# Mutations in a minibinder designed against a DUF1493 family protein

The starting design was a 75-residue, largely helical minibinder directed at a DUF1493 family protein from Flavobacteriales. All structures and binding effects described here were predicted by computation, and none was measured.

Target sequence: MEKIGAKYSEVKNAILEVKILTANCCGIKYSKINLNKSFYQDFKVYELDWDSFLEEYEKKFNSNLYGLKYGRFFPEVEDQIINLKATPRIIFYKLLSLFDKKYKLELQKLNSRFKKDLGKLTVGDIVLSVLAKKFVERKNVKLVLTK

Starting design: SALAEAFRENKDAGIQLFERALRRKRESDDDDEEANEEVERIGTALIEVFPDDLEVHAKYLESLGFPVADPNPSQ

Backbone model:
């Protein structure tokens, strides 16, 4: 468990700055941004929108999110192409599976290739990453408050 | 504020009120603005009255979802 030392005032400022950055870069109303909201699952931020956020993040905090692996939290281009091509077949096999169990097996095969369990990257993770000066997740660190 | 004046005379009561608000928020819908605002109002009042209290800081940040190390780790 990694520990991050910070003053309360530094944590509060980081929260404010990340929420402002998120509101401006992602077009989200500031009042709708809480620390448990995820960039992809809740705000639908990915690809170019995420690249824009990272660019502004690096300028604002003079650091980067070293260690953040895009494919853990966001759909990659190959996954999106597979999902688009598979969607009509999934709908078709769902309809057919009402009549024949053979098509349930085919649906399971398509779903296993199509479905991807993405992690949640939250606003709170980004706040802690500002304090750590690298990418961290809240589940892997603890704040140590100092005076 | 009226909350700040009340908390100045009884810190433990203020912390208990904050913990009750947190329980209500956990039992409510994530988008329950009243529950969220109540937690924020009480939390900020505690910070206002006890600006240098690491226990108050830790409890408030924990309410926001941050894992905070115990400021007094030994018993």
């Amino acid at each position: 468990m990694e520990k991050i030392g910070a003053k309360y005032s530094e944590v509060k400022n980081a929260i404010l700055e990340v929420k402002i950055l998120t509101a401006n870069c992602c077009g989200i109303k500031y009042s709708k941004i809480n620390l448990n909201k995820s960039f992809y699952q809740d705000f639908k931020v990915y690809e170019l929108d995420w690249d824009s956020f990272l660019e502004e993040y690096e300028k604002k905090f003079n650091s980067n999110l070293y260690g953040l692996k895009y494919g853990r939290f966001f759909p990659e281009v190959e996954d999106q192409i597979i999902n688009l091509k598979a969607t009509p077949r999934i709908i078709f096999y769902k309809l057919l599976s009402l009549f024949d169990k053979k098509y349930k097996l085919e649906l399971q095969k398509l779903n296993s290739r199509f479905k991807k369990d993405l992690g949640k990257l939250t606003v709170g993770d980004i706040v802690l990453s500002v304090l750590a000066k690298k990418f961290v997740e809240r589940k892997n660190v603890k704040l140590v408050l100092t005076k | 504020s009226a909350l700040a004046e009340a908390f100045r005379e009884n810190k433990d009561a203020g912390i208990q009120l904050f913990e009750r608000a947190l329980r209500r928020k956990r039992e409510s819908d994530d988008d329950d603005e009243e529950a969220n605002e109540e937690v924020e109002r009480i939390g900020t009042a505690l910070i206002e009255v006890f600006p240098d209290d690491l226990e108050v800081h830790a409890k408030y940040l924990e309410s926001l979802g941050f894992p905070v190390a115990d400021p007094n780790p030994s018993q």

The binder's I47, in helix 3, and H57, Y60 and L61, in helix 4, gathered around the target's Y8. In the loop that followed, F66 lay among the target's I15, L35, G124, V127, L128, R138 and L143, while the backbones of P67 and A69 hydrogen-bonded to a target strand at L143. Each round mutated the best design so far and was compared with it.

## Round 1: V49→A and A69→E

The binder's V49, in helix 3, had no stable target contact, and A69 made only its backbone bond to the target's L143. With both mutated, predicted binding was stronger, and the pair was kept. E69 preserved that bond, lay against the target's K3 and V144, and formed a salt bridge with K3. The charge pairing plausibly helped, although A49, still away from the target, may also have contributed.

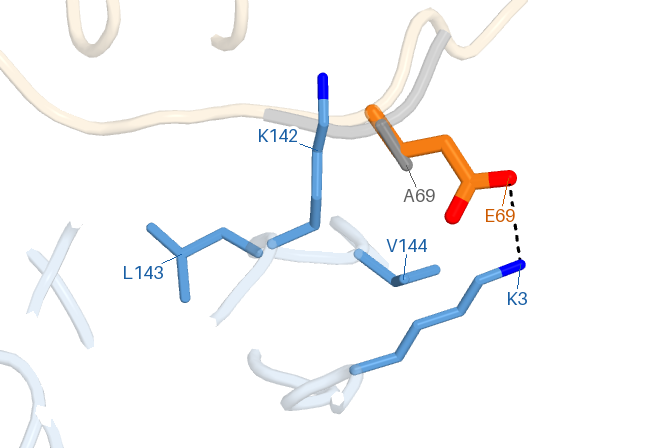
A69→E is shown with K3, K142, L143 and V144, with the old side chain gray, the new one orange and target residues blue. Here and below, any dashes link polar atoms that lie close in one sampled model; the discussion ignores those that don't recur across predictions.

## Round 2: L64→I and P67→E

L64, in helix 4, touched the target's L35, while P67 rested against R138 and bonded to the L143 backbone. The double mutant scored about level with the best design so far and was not adopted. I64 still touched L35 and gained a backbone hydrogen bond to R138. E67 kept the strand bond but formed no salt bridge, despite the basic target residues nearby.

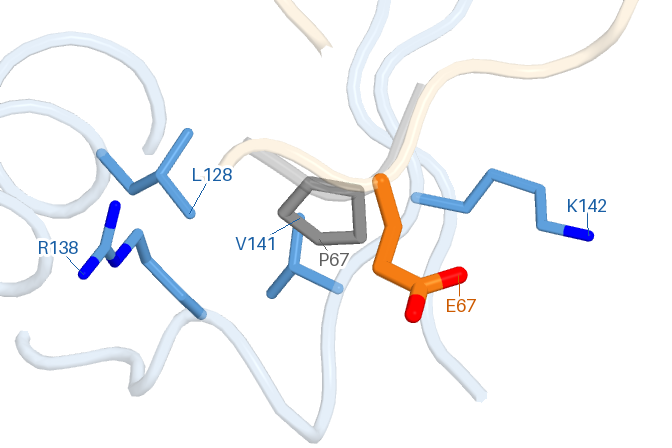
P67→E is shown with the target's L128, R138, V141 and K142.

## Round 3: P67→N

P67, which lay against the target's R138, was now mutated alone. This design scored above the best so far and replaced it. N67 retained the strand bond and added a hydrogen bond to the R138 backbone, and the binder's F66 and L64 also gained contact with R138. A short amide side chain may suit this exposed backbone, a partner to which proline cannot donate a hydrogen bond.

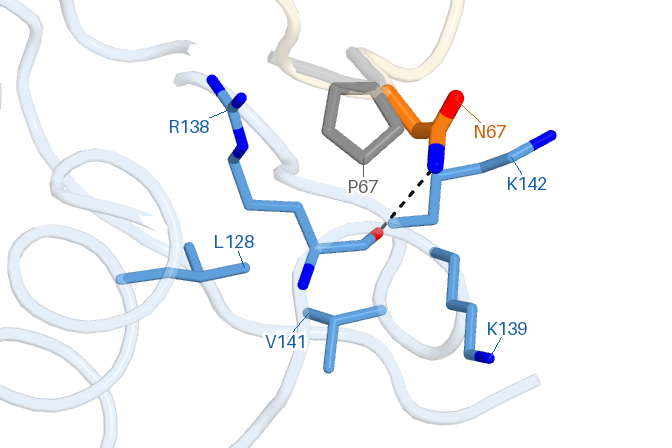
P67→N is shown with the target's L128, R138, K139, V141 and K142.

## Round 4: L64→H

L64 touched the target's L35 and bonded through its backbone to R138. Histidine here made predicted binding far weaker, so leucine stayed. H64 kept both interactions, but the binder's I47 and Y60 lost contact with the target's Y8. The polar ring may have fitted poorly beside L35 and shifted the helices.

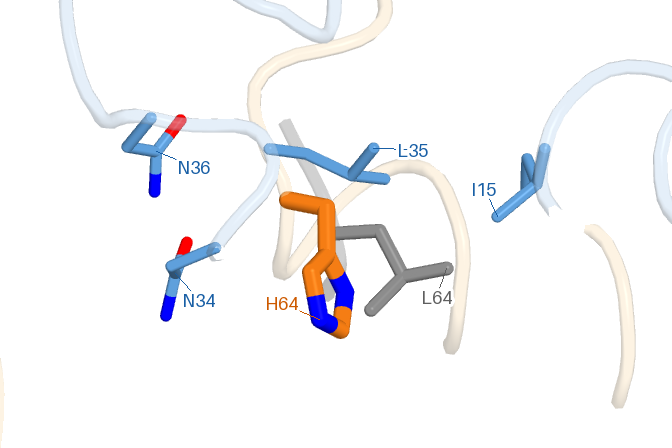
L64→H is shown with the target's I15, N34, L35 and N36.

## Round 5: H57→Q and L61→H

Both helix 4 residues touched the target's Y8, and L61 also reached V11 and L145. The mutant scored above the best design so far, and both mutations were carried forward. Q57 stayed against Y8, while H61 kept the leucine's partners and added L143. A closer fit there could explain the gain, but neither mutation was tested alone. The gain came even though N67 lost its bond to the target's R138.

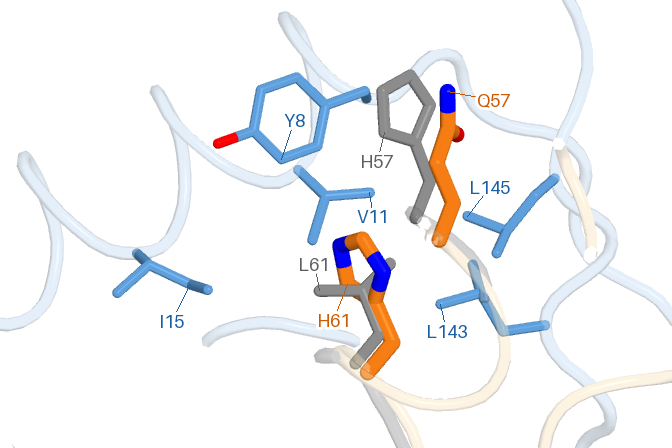
L61→H and H57→Q are shown with the target's Y8, V11, I15, L143 and L145.

## Round 6: V68→T and E69→Q

V68 lay against the target's L143 and L145, and E69 supplied the K3 salt bridge and a backbone bond to L143. Predicted binding fell sharply, and the pair was discarded. T68 lost L145, while Q69 lost both the salt bridge and the backbone bond and only grazed K142. Adding a hydroxyl beside the leucines and removing the charge may together have loosened the loop from the strand.

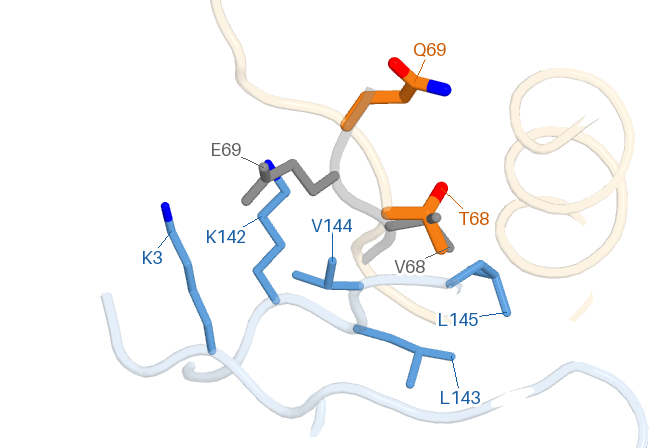
E69→Q and V68→T are shown with the target's K3, K142, L143, V144 and L145.

## Round 7: Q57→E and E69→Y

Q57 touched the target's Y8, and E69 paired with K3. The resulting design scored far below the best so far and was dropped. E57 only brushed Y8 and L145. Y69 kept the backbone bond and lay along K3, K142 and V144, but could not form a salt bridge. Either that loss or the new charge beside Y8 could have been responsible.

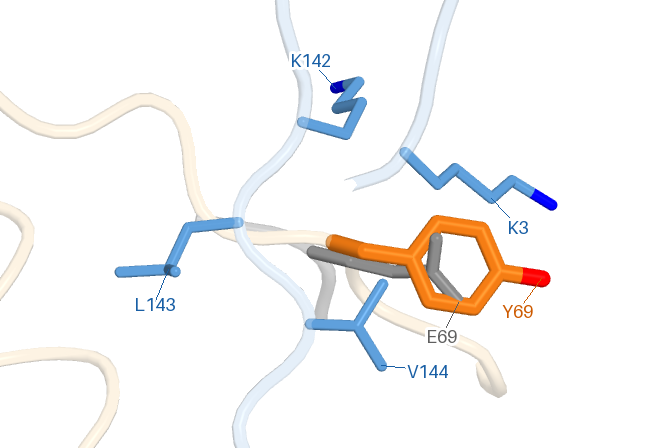
E69→Y is shown with the target's K3, K142, L143 and V144.

## Round 8: F66→Y and E69→Q

F66 sat among the target's L35, V127, L128, R138 and L143, and E69 held the K3 salt bridge. Predicted binding was much weaker, and neither mutation was kept. Y66 hydrogen-bonded to the G124 backbone but lost V127, while Q69 kept its strand bond without the salt bridge. The new hydrogen bond apparently did not offset the lost charge pair, the cost of burying a hydroxyl, or both.

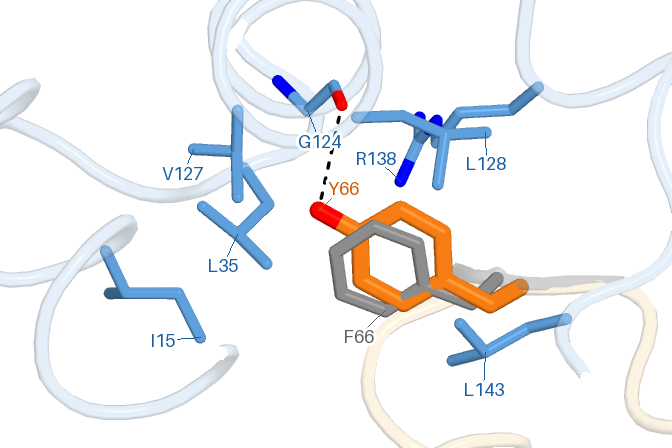
F66→Y is shown with the target's I15, L35, G124, V127, L128, R138 and L143.

## Round 9: A49→V

This mutation restored the starting residue at a helix 3 position with no stable target contact. It scored far below the best design so far, and alanine was retained. V49 made no stable contact either, so the interface did not explain the drop. Alanine favors helices more than β-branched valine does and may have supported the binder's fold, which suggests that it also contributed in round 1.

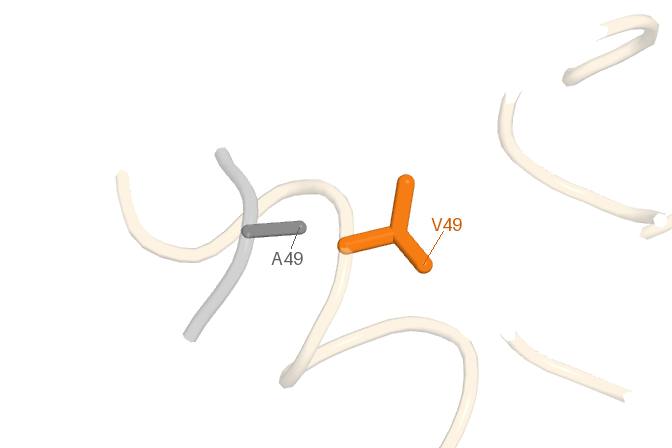
A49→V is shown, with no target residue close enough to be drawn.

## Round 10: D30→Y and E69→A

The binder's loop residue D30 lightly touched the target's N34 and N36, while E69 paired with K3. Weaker predicted binding followed, and the pair was set aside. Y30 found no stable partner, and A69 kept the backbone bond and touched K142 and V144 but not K3. Loss of the salt bridge again offered an explanation, though the effect of the tyrosine could not be separated from it.

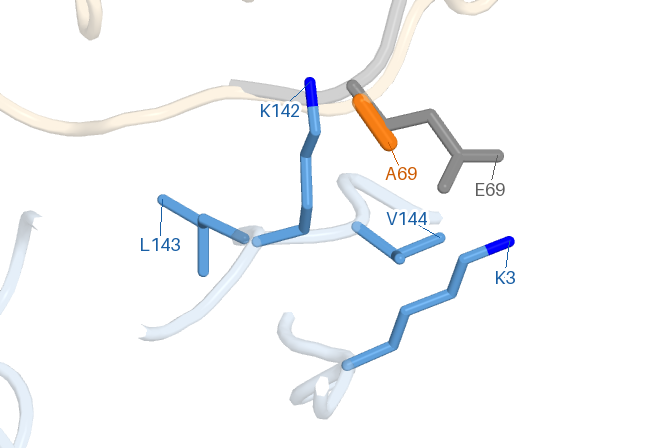
E69→A is shown with the target's K3, K142, L143 and V144.

## Round 11: L54→I and E69→H

L54, in helix 4, lay against the target's L145 and K147, and E69 was salt-bridged to K3. The variant scored well below the best design so far, by a large margin, and was not kept. I54 had no stable target contact, and H69 touched K3, K142 and V144 without a salt bridge. Losses at both positions may have added up.

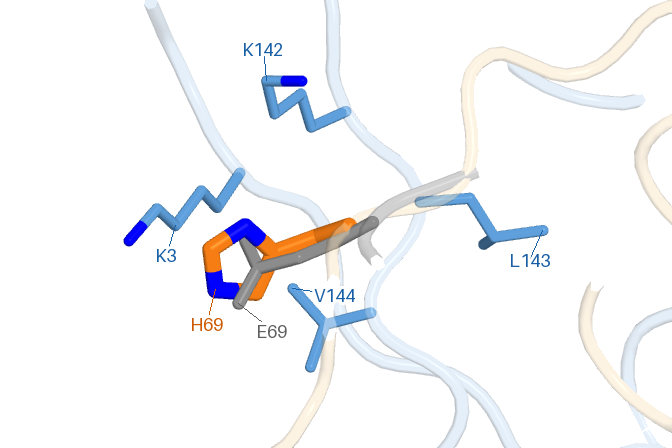
E69→H is shown with the target's K3, K142, L143 and V144.

## Round 12: D31→E and L64→I

The binder's D31 formed a loop salt bridge with the target's K37, and L64 contacted L35 and R138. Predicted binding was weaker with these conservative mutations, which were discarded. Both new residues kept their partners, but Q57 lost the target's Y8 and V68 lost L143. Small changes in length or branching may have displaced the binder, although the contacts did not show which mutation mattered.

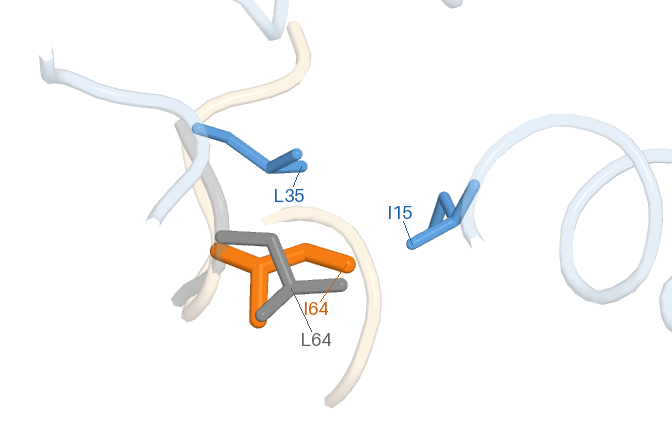
L64→I is shown with the target's I15 and L35.

## Round 13: L54→A

L54, which contacted the target's L145 and K147, was shortened on its own. The design scored far below the best so far, so leucine remained. A54 no longer held either residue. The binder's Q57 and L64 also lost contact with Y8 and L35, respectively, and its E33 lost a salt bridge to K32. Leucine's reach therefore appeared to help seat the binder as a whole.

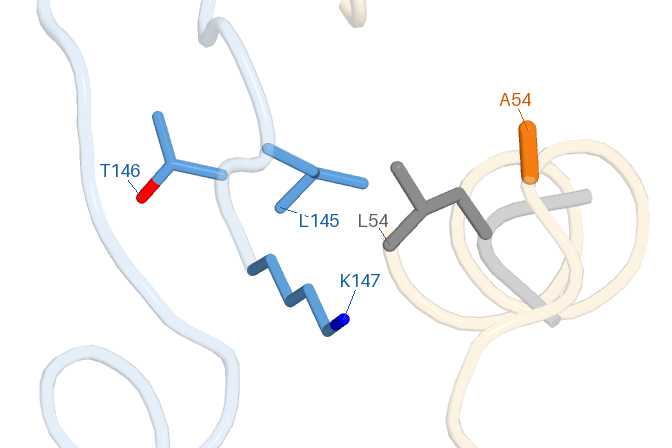
L54→A is shown with the target's L145, T146 and K147.

## Round 14: G43→A and H61→L

G43, in helix 3, had no stable target contact, whereas H61 touched the target's Y8, V11, L143 and L145. Together the mutations strengthened predicted binding, and this became the best design so far. A43 remained out of contact, and L61 kept all the histidine's partners except L143. Elsewhere, the binder's D30 gained hydrogen bonds to N34 and N36, and its E40 gained a salt bridge to K12. Alanine may have steadied the helix, and leucine may suit this nonpolar patch. Because both directions of the swap at position 61 came in successful pairs, the preference there remained unresolved.

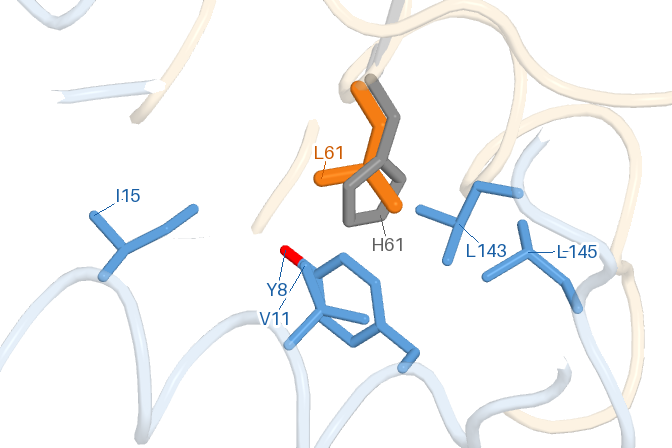
H61→L is shown with the target's Y8, V11, I15, L143 and L145.

## Round 15: L54→I and Q57→Y

L54 now touched only the target's K147, and Q57 lay against Y8. This pair scored below the best design so far and was not adopted. I54 reached both L145 and K147, unlike in round 11, and Y57 stayed against Y8. However, the binder lost a hydrogen bond from D30 to N34 and the salt bridge from E40 to K12. The altered shapes may have preserved local packing at the expense of distant polar contacts.

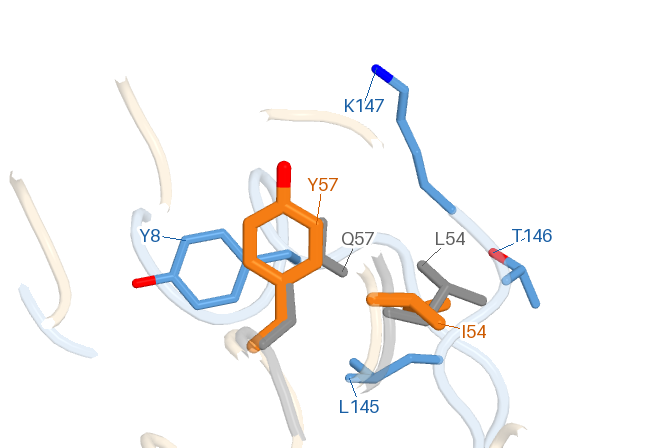
L54→I and Q57→Y are shown with the target's Y8, L145, T146 and K147.

## Round 16: D31→K and F66→H

D31 paired with the target's K37, and F66 nestled among I15, L35, V127, L128 and R138. Predicted binding was far weaker, and both mutations were rejected. K31 had no stable contact, and the neighboring D30 lost its bonds to N34 and N36. H66 gained G124 but lost I15 and V127. Repulsion from K37 and a smaller, polar ring in the hydrophobic pocket were both plausible causes.

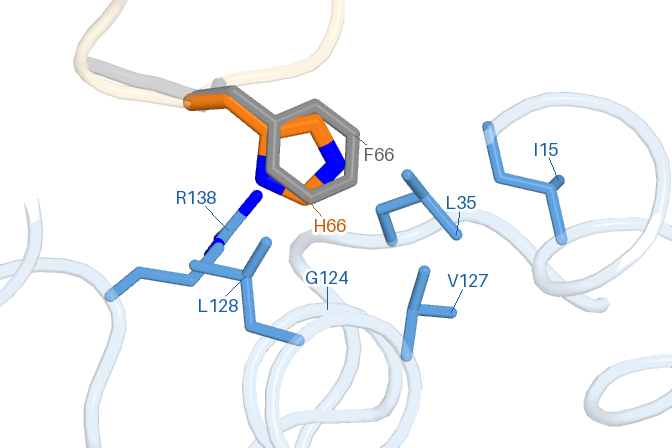
F66→H is shown with the target's I15, L35, G124, V127, L128 and R138.

## The final design

The best design overall came from round 14. It scored far above the start and had a confidently predicted interface. It carried G43→A, V49→A, H57→Q, P67→N and A69→E, with position 61 back at leucine.

Final design: SALAEAFRENKDAGIQLFERALRRKRESDDDDEEANEEVERIATALIEAFPDDLEVQAKYLESLGFNVEDPNPSQ

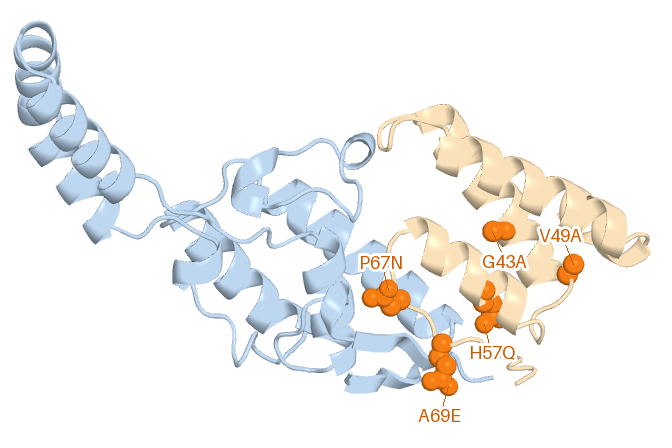
The whole final complex is shown with the target pale blue, the binder pale orange and side chains that differ from the start as orange spheres.

## What the predictions favor for this target

The predictions favor a hydrophobic center. The binder's F66 occupied the pocket around the target's L35, V127 and L128, with L64 beside L35 and V68 against L143 and L145. Binder residues I47, Q57, Y60 and L61 surrounded the target's Y8, and L54 reached the target's C-terminal end. Histidine at 64 and alanine at 54 were each very costly alone. Polar replacements at 66 and 68, isoleucine at 54, and glutamate or tyrosine at 57 also appear best avoided, although these were tested only in pairs.

Around that center, the predictions favor backbone pairing with the target's L143, asparagine at binder position 67, and acidic side chains facing the target's lysines: D31 with K37, E33 with K32, E40 with K12 and E69 with K3. Every design that replaced E69 scored lower, though each carried another mutation. Away from the interface, alanine was clearly favored over valine at position 49 and possibly over glycine at 43, suggesting that a well-formed helix 3 also matters.